Scientist: How does this antibody Fv sit on its target, bacterial holo-[acyl-carrier-protein] synthase?

Target: MKLMELPNFYIGTDITEVKRINKLLLRIGERFKNKVFTTLEQKYCDSKSIPAIHYAGRFSAKEAIIKSIKSSGYKNTISFKSIEVLPSDSGIPLVFLHFELECECKVSISHINSYATATALYIQK

Starting design: VH: EVQLVQSGAEVKKPGASVKVSCKASGYTFTRRFIHWVRQAPGQGLEWIGYISLKYDRTTYRRKFQGRVTMTADTSTSTVYMELSSLRSEDTAVYYCARNLRNTNAFAYWGQGTLVTVSS VL: DVQVTQSPSSLSASVGDRVTITCRSSQSDNLFYEEKQASWYLHKPGKAPQLLIYETSKRLSGVPDRFSGSGSGTDFTLTISSLQPEDFATYYCQQNYFHAWTFGQGTKVEIK

Here is the predicted structure of the unmutated complex.
């Protein structure tokens, strides 16, 4: 058994009030959606019975992912829309980064009616 | 050393499709994005989109949405860009390009493929 | 899509001149703390574009130190401190804005 060197990893977390997201969806709708969420994320969230909960979940996930990457000393701009979070077949959130970064990135999302929260793990190399 | 080698020049009629290949070497093919950029005669550089080999996902500039398809063959380390419903204004040199590690800048470029669309 | 405009579109200069090219995007969007970066490319006919500057001010290895980049927000600048014969070419800026690697229209630098 080879001893493996542990990679550098960083954690980010975020919590989002669903009412705040619902306000943004109602007030500025498409502008908010198109600025923050990919077409596939919008399709997924809009398919849900309460879209605001799922938009809040993706928003929290993106914030958590950004925080985890920035914690490593990464200084470049990360737009929300360049981070895409979609469910696997089993419902596990999968992270797709639409910019070049050598990493693995994982996220877990939880919500209740009033809040969504996410925790991200960013693994360098 | 990173190399991107593209297929040869093509002449097509309006309404046809063209498929340009970009064979990559000198790096781990499945861990990178490949971008496509074109330059029409007398015009500037125009970004078309990319394929992420890491995620097997594509992103196209809105202008090309519905006409462009990017695919990859990992067994040959080759990316393909297919542009359909060709028009005369699609005449251009098409480049594949790869980012500098951990940046958004294109450090590695293919030699270019001239696609001529004429009736 | 974001438009990126370079200035000037063309210029004539002599060897040894200081050349400044600017790059401005049509959109500044501070929603959710986005901050843009610029890259600069040199392009000669019949050749692939060549990266000079990335992340606004970093020179790619092998690029002469006469090339420098600066800027922030929507406004970026490439400076060539002392133009050399091999530097006449068309220069492109590129700003990354969400899923779009938008190029400026180009600046043709010609030697008098």

Colleague: The structures are computed, and each outcome comes from a prediction rather than an assay. Numbering is sequential along each chain. Heavy-chain F33 and Y55 cover the target stretch from F96 to E100, while heavy-chain R31, R32 and R101 form salt bridges with target E102. Light-chain F32 rests against target F32, V36, F59 and F80, a hydrophobic patch on helices, and light-chain D29 and E34 pair with target K35.

Scientist: Is binding lost with heavy-chain Y50N + light-chain H99I?

Colleague: No, a gain is predicted, and this becomes the working design. Heavy-chain Y50 hydrogen-bonds to target H98 and lies against it, whereas asparagine has no lasting contact. Light-chain I99 still touches target H98 but gives up histidine's packing and backbone hydrogen bond at target K81. Backbone bonds to target E100 and L101 also go. These losses don't explain the gain, and neither substitution can be credited alone.

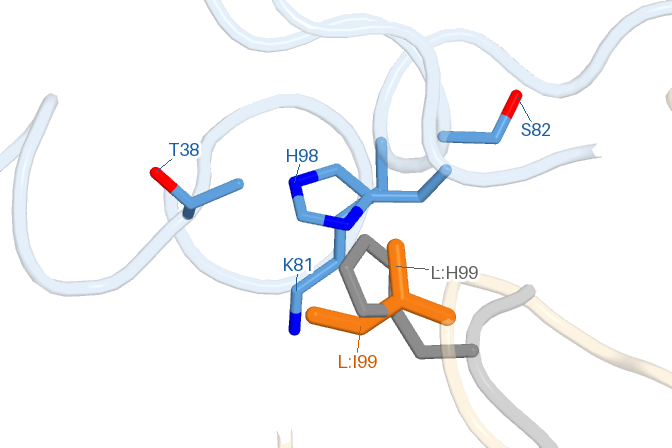
Light-chain H99I, with the old side chain gray, the new one orange, and target T38, K81, S82 and H98 blue. Throughout, dashed lines are the polar contacts of just the one model drawn; the text goes by what most predictions agree on, which may be fewer bonds.

Scientist: Does heavy-chain Y55S + N104I undermine what the working design does well?

Colleague: Yes, severely, in the prediction. Heavy-chain Y55 lies on target strand residues F96 and L97 and hydrogen-bonds to the L97 backbone, while heavy-chain N104 only grazes target F99 and E100. The variant cannot be placed reliably. Losing the ring is a plausible cause, though both positions change.

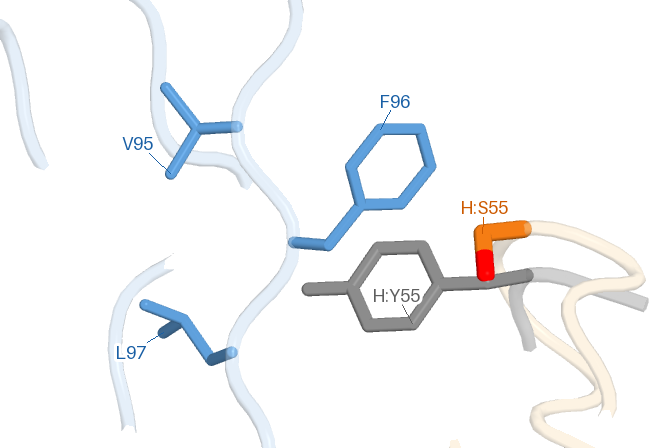
Heavy-chain Y55S beside target V95, F96 and L97.

Scientist: Does heavy-chain Y55T weaken the interaction?

Colleague: Yes, the modelled interaction is far weaker, with no dependable arrangement of the complex. This isolates the position. Threonine keeps a hydroxyl, but is probably too short to cover target F96 or reach the L97 backbone.

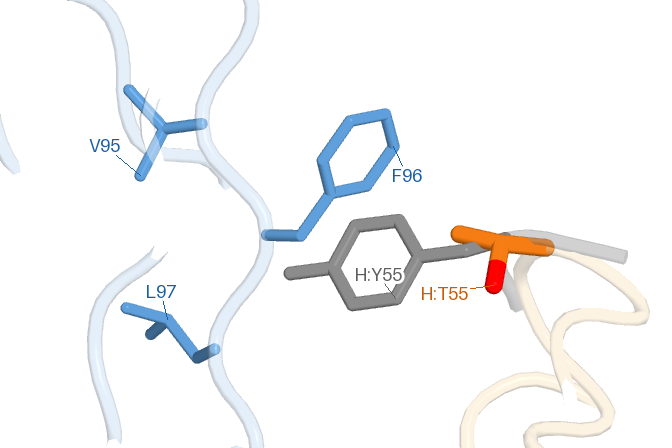
Heavy-chain Y55T with target V95, F96 and L97.

Scientist: Should I expect light-chain E34D to boost binding?

Colleague: No, expect little change. In the working design, this glutamate only brushes target T77 and S79. Aspartate contacts target T77 and forms a salt bridge with K70, and light-chain Y33 meets target S79. However, light-chain D29 loses its bridge to target K35, which may offset those gains. Glutamate stays.

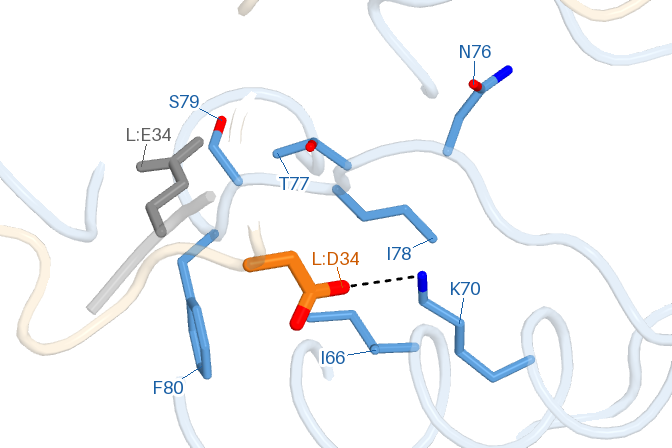
Light-chain E34D among target residues including K70, T77 and S79.

Scientist: Does heavy-chain N104H disrupt association with the target?

Colleague: No, predicted association is essentially unaffected. Where asparagine skims the surface, histidine rests against target N76 and F99 and hydrogen-bonds to the T77 backbone. Heavy-chain N102 gains a backbone bond to target N76, while light-chain E35 stops packing against target T77. Added contacts need not mean improvement, and this substitution is not kept.

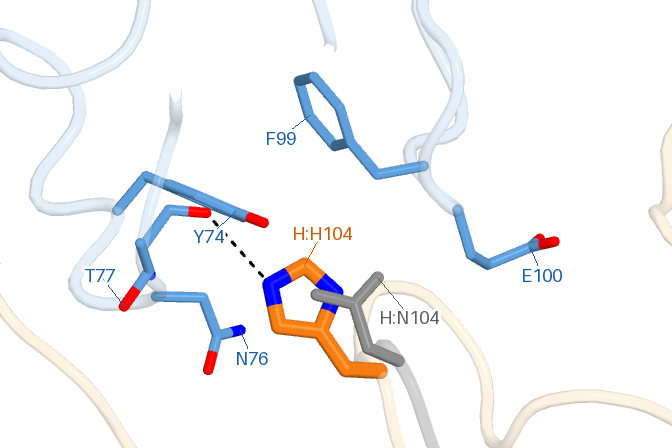
Heavy-chain N104H near target N76, T77, F99 and E100.

Scientist: Is binding lost with heavy-chain Y55W + light-chain F32M?

Colleague: Yes, predicted binding declines. Tryptophan still covers target F96 and L97 and reaches C103, but lacks tyrosine's backbone hydrogen bond. Methionine does not maintain phenylalanine's contacts with target F32, V36 and F59. The binder also shifts, gaining heavy-chain contacts and shedding light-chain ones, so the cost cannot be assigned to either substitution.

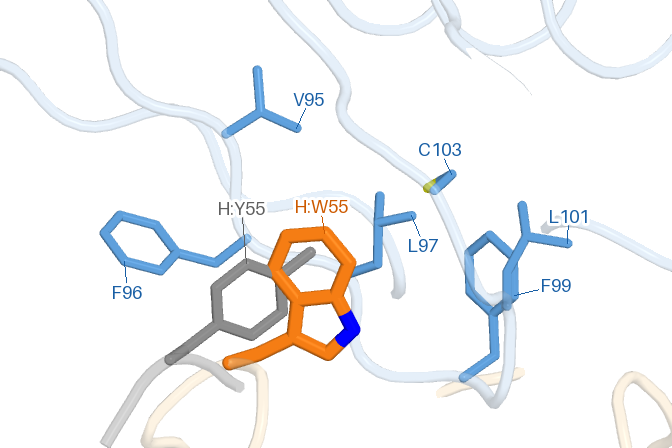
Heavy-chain Y55W beside target F96, L97 and C103.

Scientist: Does light-chain F32Y undermine the working design?

Colleague: Yes, it is predicted to, and the variant's placement is uncertain. Phenylalanine sits against target F32, V36 and F59, and I infer that this nonpolar patch poorly accommodates an added hydroxyl. Together with methionine's loss of contact, that suggests a preference for a plain aromatic ring.

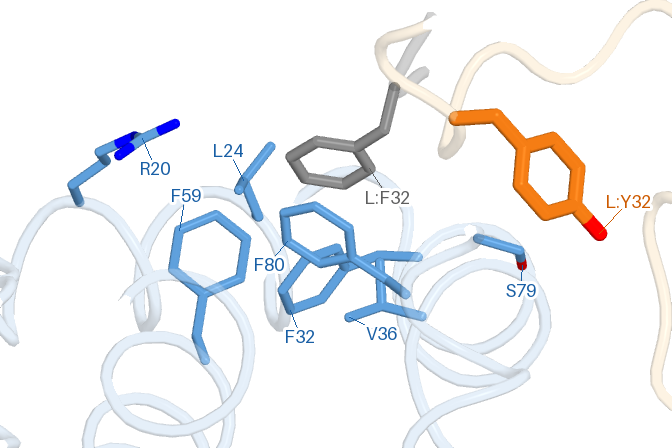
Light-chain F32Y laid onto the earlier design's pose, near target F32, V36, F59 and F80.

Scientist: Does heavy-chain R101Y weaken the interaction?

Colleague: Yes, the computed interaction weakens greatly. This CDR-H3 arginine lies against target E102 and forms a salt bridge with it. No trustworthy pose emerges with tyrosine, whose neutral ring presumably cannot replace the charge pairing.

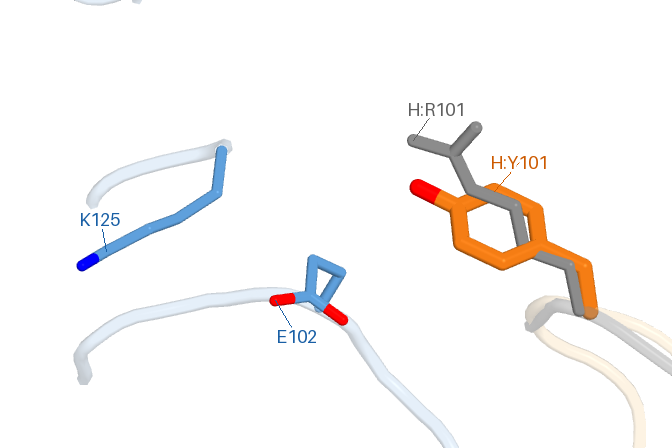
Heavy-chain R101Y with target E102 and K125.

Scientist: Should I expect heavy-chain F33E to boost binding?

Colleague: No, expect a steep decline. The CDR-H1 phenylalanine rests on target H98 and E100, and the variant has no reliable placement. Glutamate removes the aromatic surface and would probably bring a negative charge close to target E100.

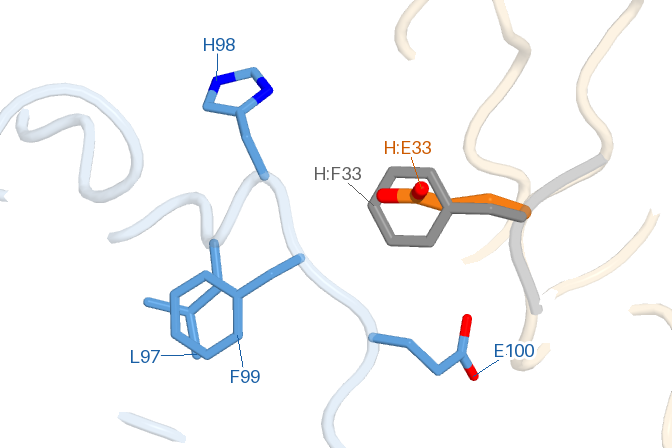
Heavy-chain F33E laid onto the earlier design's pose, beside target L97, H98, F99 and E100.

Scientist: Does light-chain S28A disrupt association?

Colleague: No, modelled association is about the same. Neither serine nor alanine at this CDR-L1 position keeps in contact with the target, which fits the neutral result. The working design retains serine.

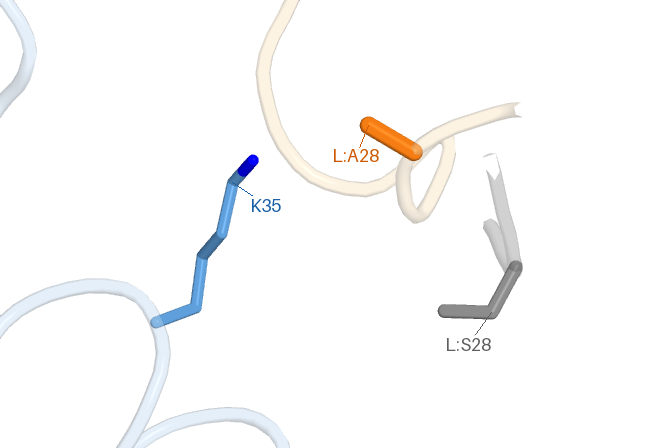
Light-chain S28A near target K35, with the old binder laid onto the new pose.

Scientist: Is binding lost with light-chain Y97W?

Colleague: No, it's predicted to be preserved. Tyrosine hydrogen-bonds to target K35, whereas tryptophan hardly meets it. That bond therefore seems dispensable here, but with no advantage, tryptophan is not carried forward.

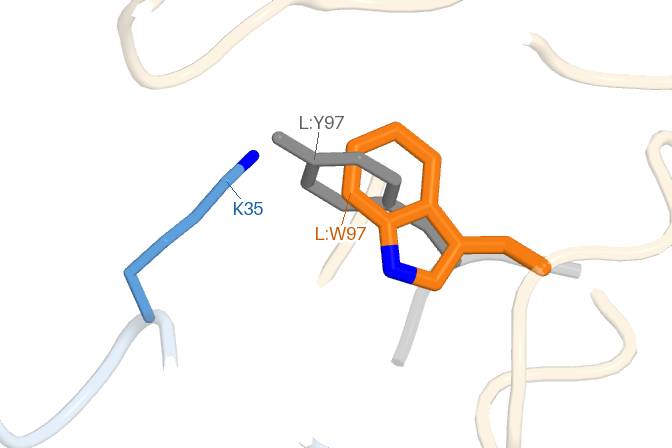
Light-chain Y97W beside target K35.

Scientist: Does heavy-chain Y55E + light-chain E35S undermine the working design?

Colleague: Yes, the prediction is far worse. The tyrosine normally engages target F96 and L97, and light-chain E35 meets target T77 through packing and a backbone hydrogen bond. The new complex is too uncertain to describe. The result fits the other losses of the heavy-chain Y55 ring, though the light-chain serine may contribute.

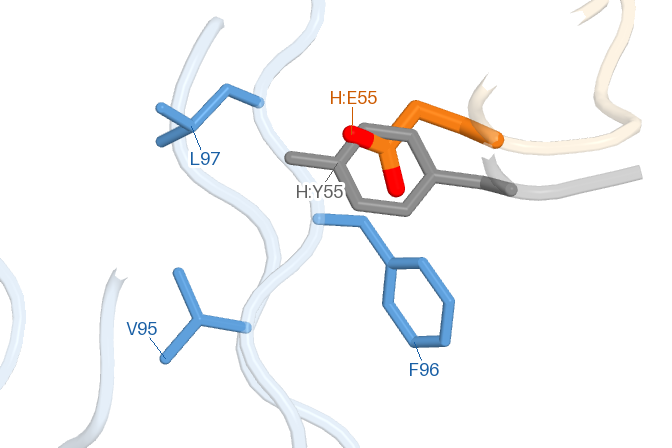
Heavy-chain Y55E next to target V95, F96 and L97.

Scientist: Does light-chain D29W + E35Y weaken the interaction?

Colleague: Yes, it weakens the predicted interaction. Tryptophan still touches target K35 but forfeits aspartate's salt bridges to target R31 and K35. Tyrosine retains the backbone bond to target T77 without glutamate's packing. Losing an acid beside that positively charged helix is a reasonable explanation, though the substitutions are not separated.

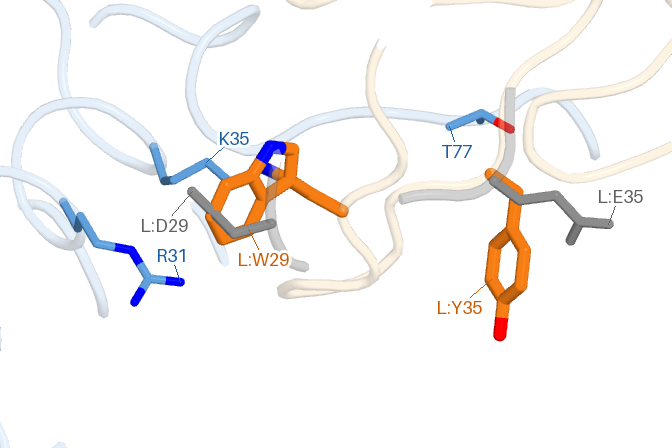
Light-chain D29W + E35Y with target R31, K35 and T77, the old binder laid onto the new pose.

Scientist: Should I expect light-chain N96F to boost binding?

Colleague: Yes, a large boost is predicted. Asparagine at this CDR-L3 position has no consistent target contact, while phenylalanine reaches target S82, H98 and F99. The larger ring probably fills unused space beside the target's own rings. Elsewhere, heavy-chain R31 gains a salt bridge with target E102 and light-chain Q37 meets target N76, while light-chain E35 loses its packing against target T77. This becomes the working design.

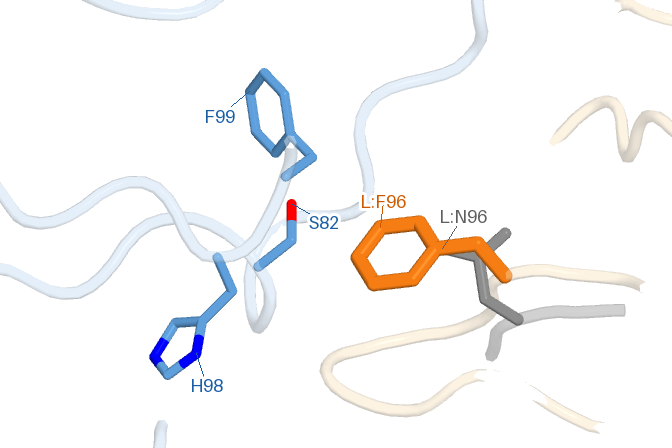
Light-chain N96F with target S82, H98 and F99.

Scientist: Does light-chain F98G disrupt association?

Colleague: No, association is predicted to improve. Phenylalanine lies against target K35, S79 and K81, while glycine makes a backbone hydrogen bond to S79. Light-chain F32 now touches target K35, light-chain I99 target K81, and heavy-chain F33 target E100, although light-chain D29 and E34 give up some contact. Removing the ring may let the loop settle more comfortably. Glycine joins the working design.

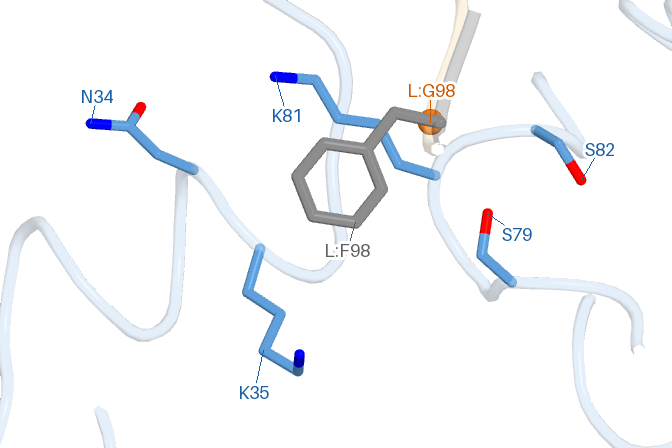
Light-chain F98G near target K35, S79 and K81.

Scientist: Is binding lost with heavy-chain R57H + light-chain E35R?

Colleague: Yes, computed binding declines. Histidine stays against target F96 but loses arginine's salt bridge to target E84. Light-chain R35 keeps the backbone bond to target T77. Heavy-chain Y55 also loses its bond to the target L97 backbone, and light-chain E55 its packing against target N76. The missing salt bridge may matter, but neither substitution is isolated.

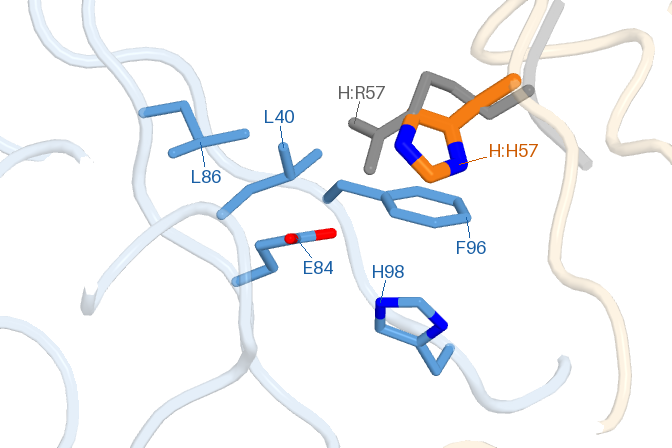
Heavy-chain R57H beside target E84, L86, F96 and H98.

Scientist: Which design comes out best overall?

Colleague: The one carrying heavy-chain Y50N and light-chain N96F + F98G + H99I. It is predicted to bind far better than the starting design, and its interface is modelled with confidence.

Final design: VH: EVQLVQSGAEVKKPGASVKVSCKASGYTFTRRFIHWVRQAPGQGLEWIGNISLKYDRTTYRRKFQGRVTMTADTSTSTVYMELSSLRSEDTAVYYCARNLRNTNAFAYWGQGTLVTVSS VL: DVQVTQSPSSLSASVGDRVTITCRSSQSDNLFYEEKQASWYLHKPGKAPQLLIYETSKRLSGVPDRFSGSGSGTDFTLTISSLQPEDFATYYCQQFYGIAWTFGQGTKVEIK

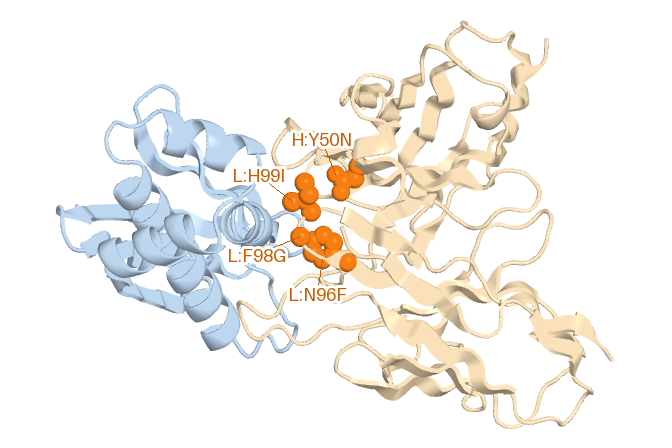
The whole final complex, with the target pale blue, the binder pale orange, and side chains that differ from the start as orange spheres.

Scientist: So what does this target want from a binder?

Colleague: The predictions favor aromatic rings along target F96 to E100: tyrosine at heavy-chain 55, and phenylalanine at heavy-chain 33 and light-chain 96. They also favor phenylalanine at light-chain 32 for the helical hydrophobic patch, and arginine at heavy-chain 101 opposite target E102. Heavy-chain R57 facing target E84 and light-chain D29 facing target K35 look worth keeping, though that evidence comes from paired substitutions. Bulk is not favored everywhere: glycine does better than phenylalanine at light-chain 98. Heavy-chain N50 and light-chain I99 are supported only as a pair.

The predictions argue against small or acidic replacements for heavy-chain Y55, an acid at heavy-chain 33, an added hydroxyl at light-chain 32, and giving up the positive charge at heavy-chain 101.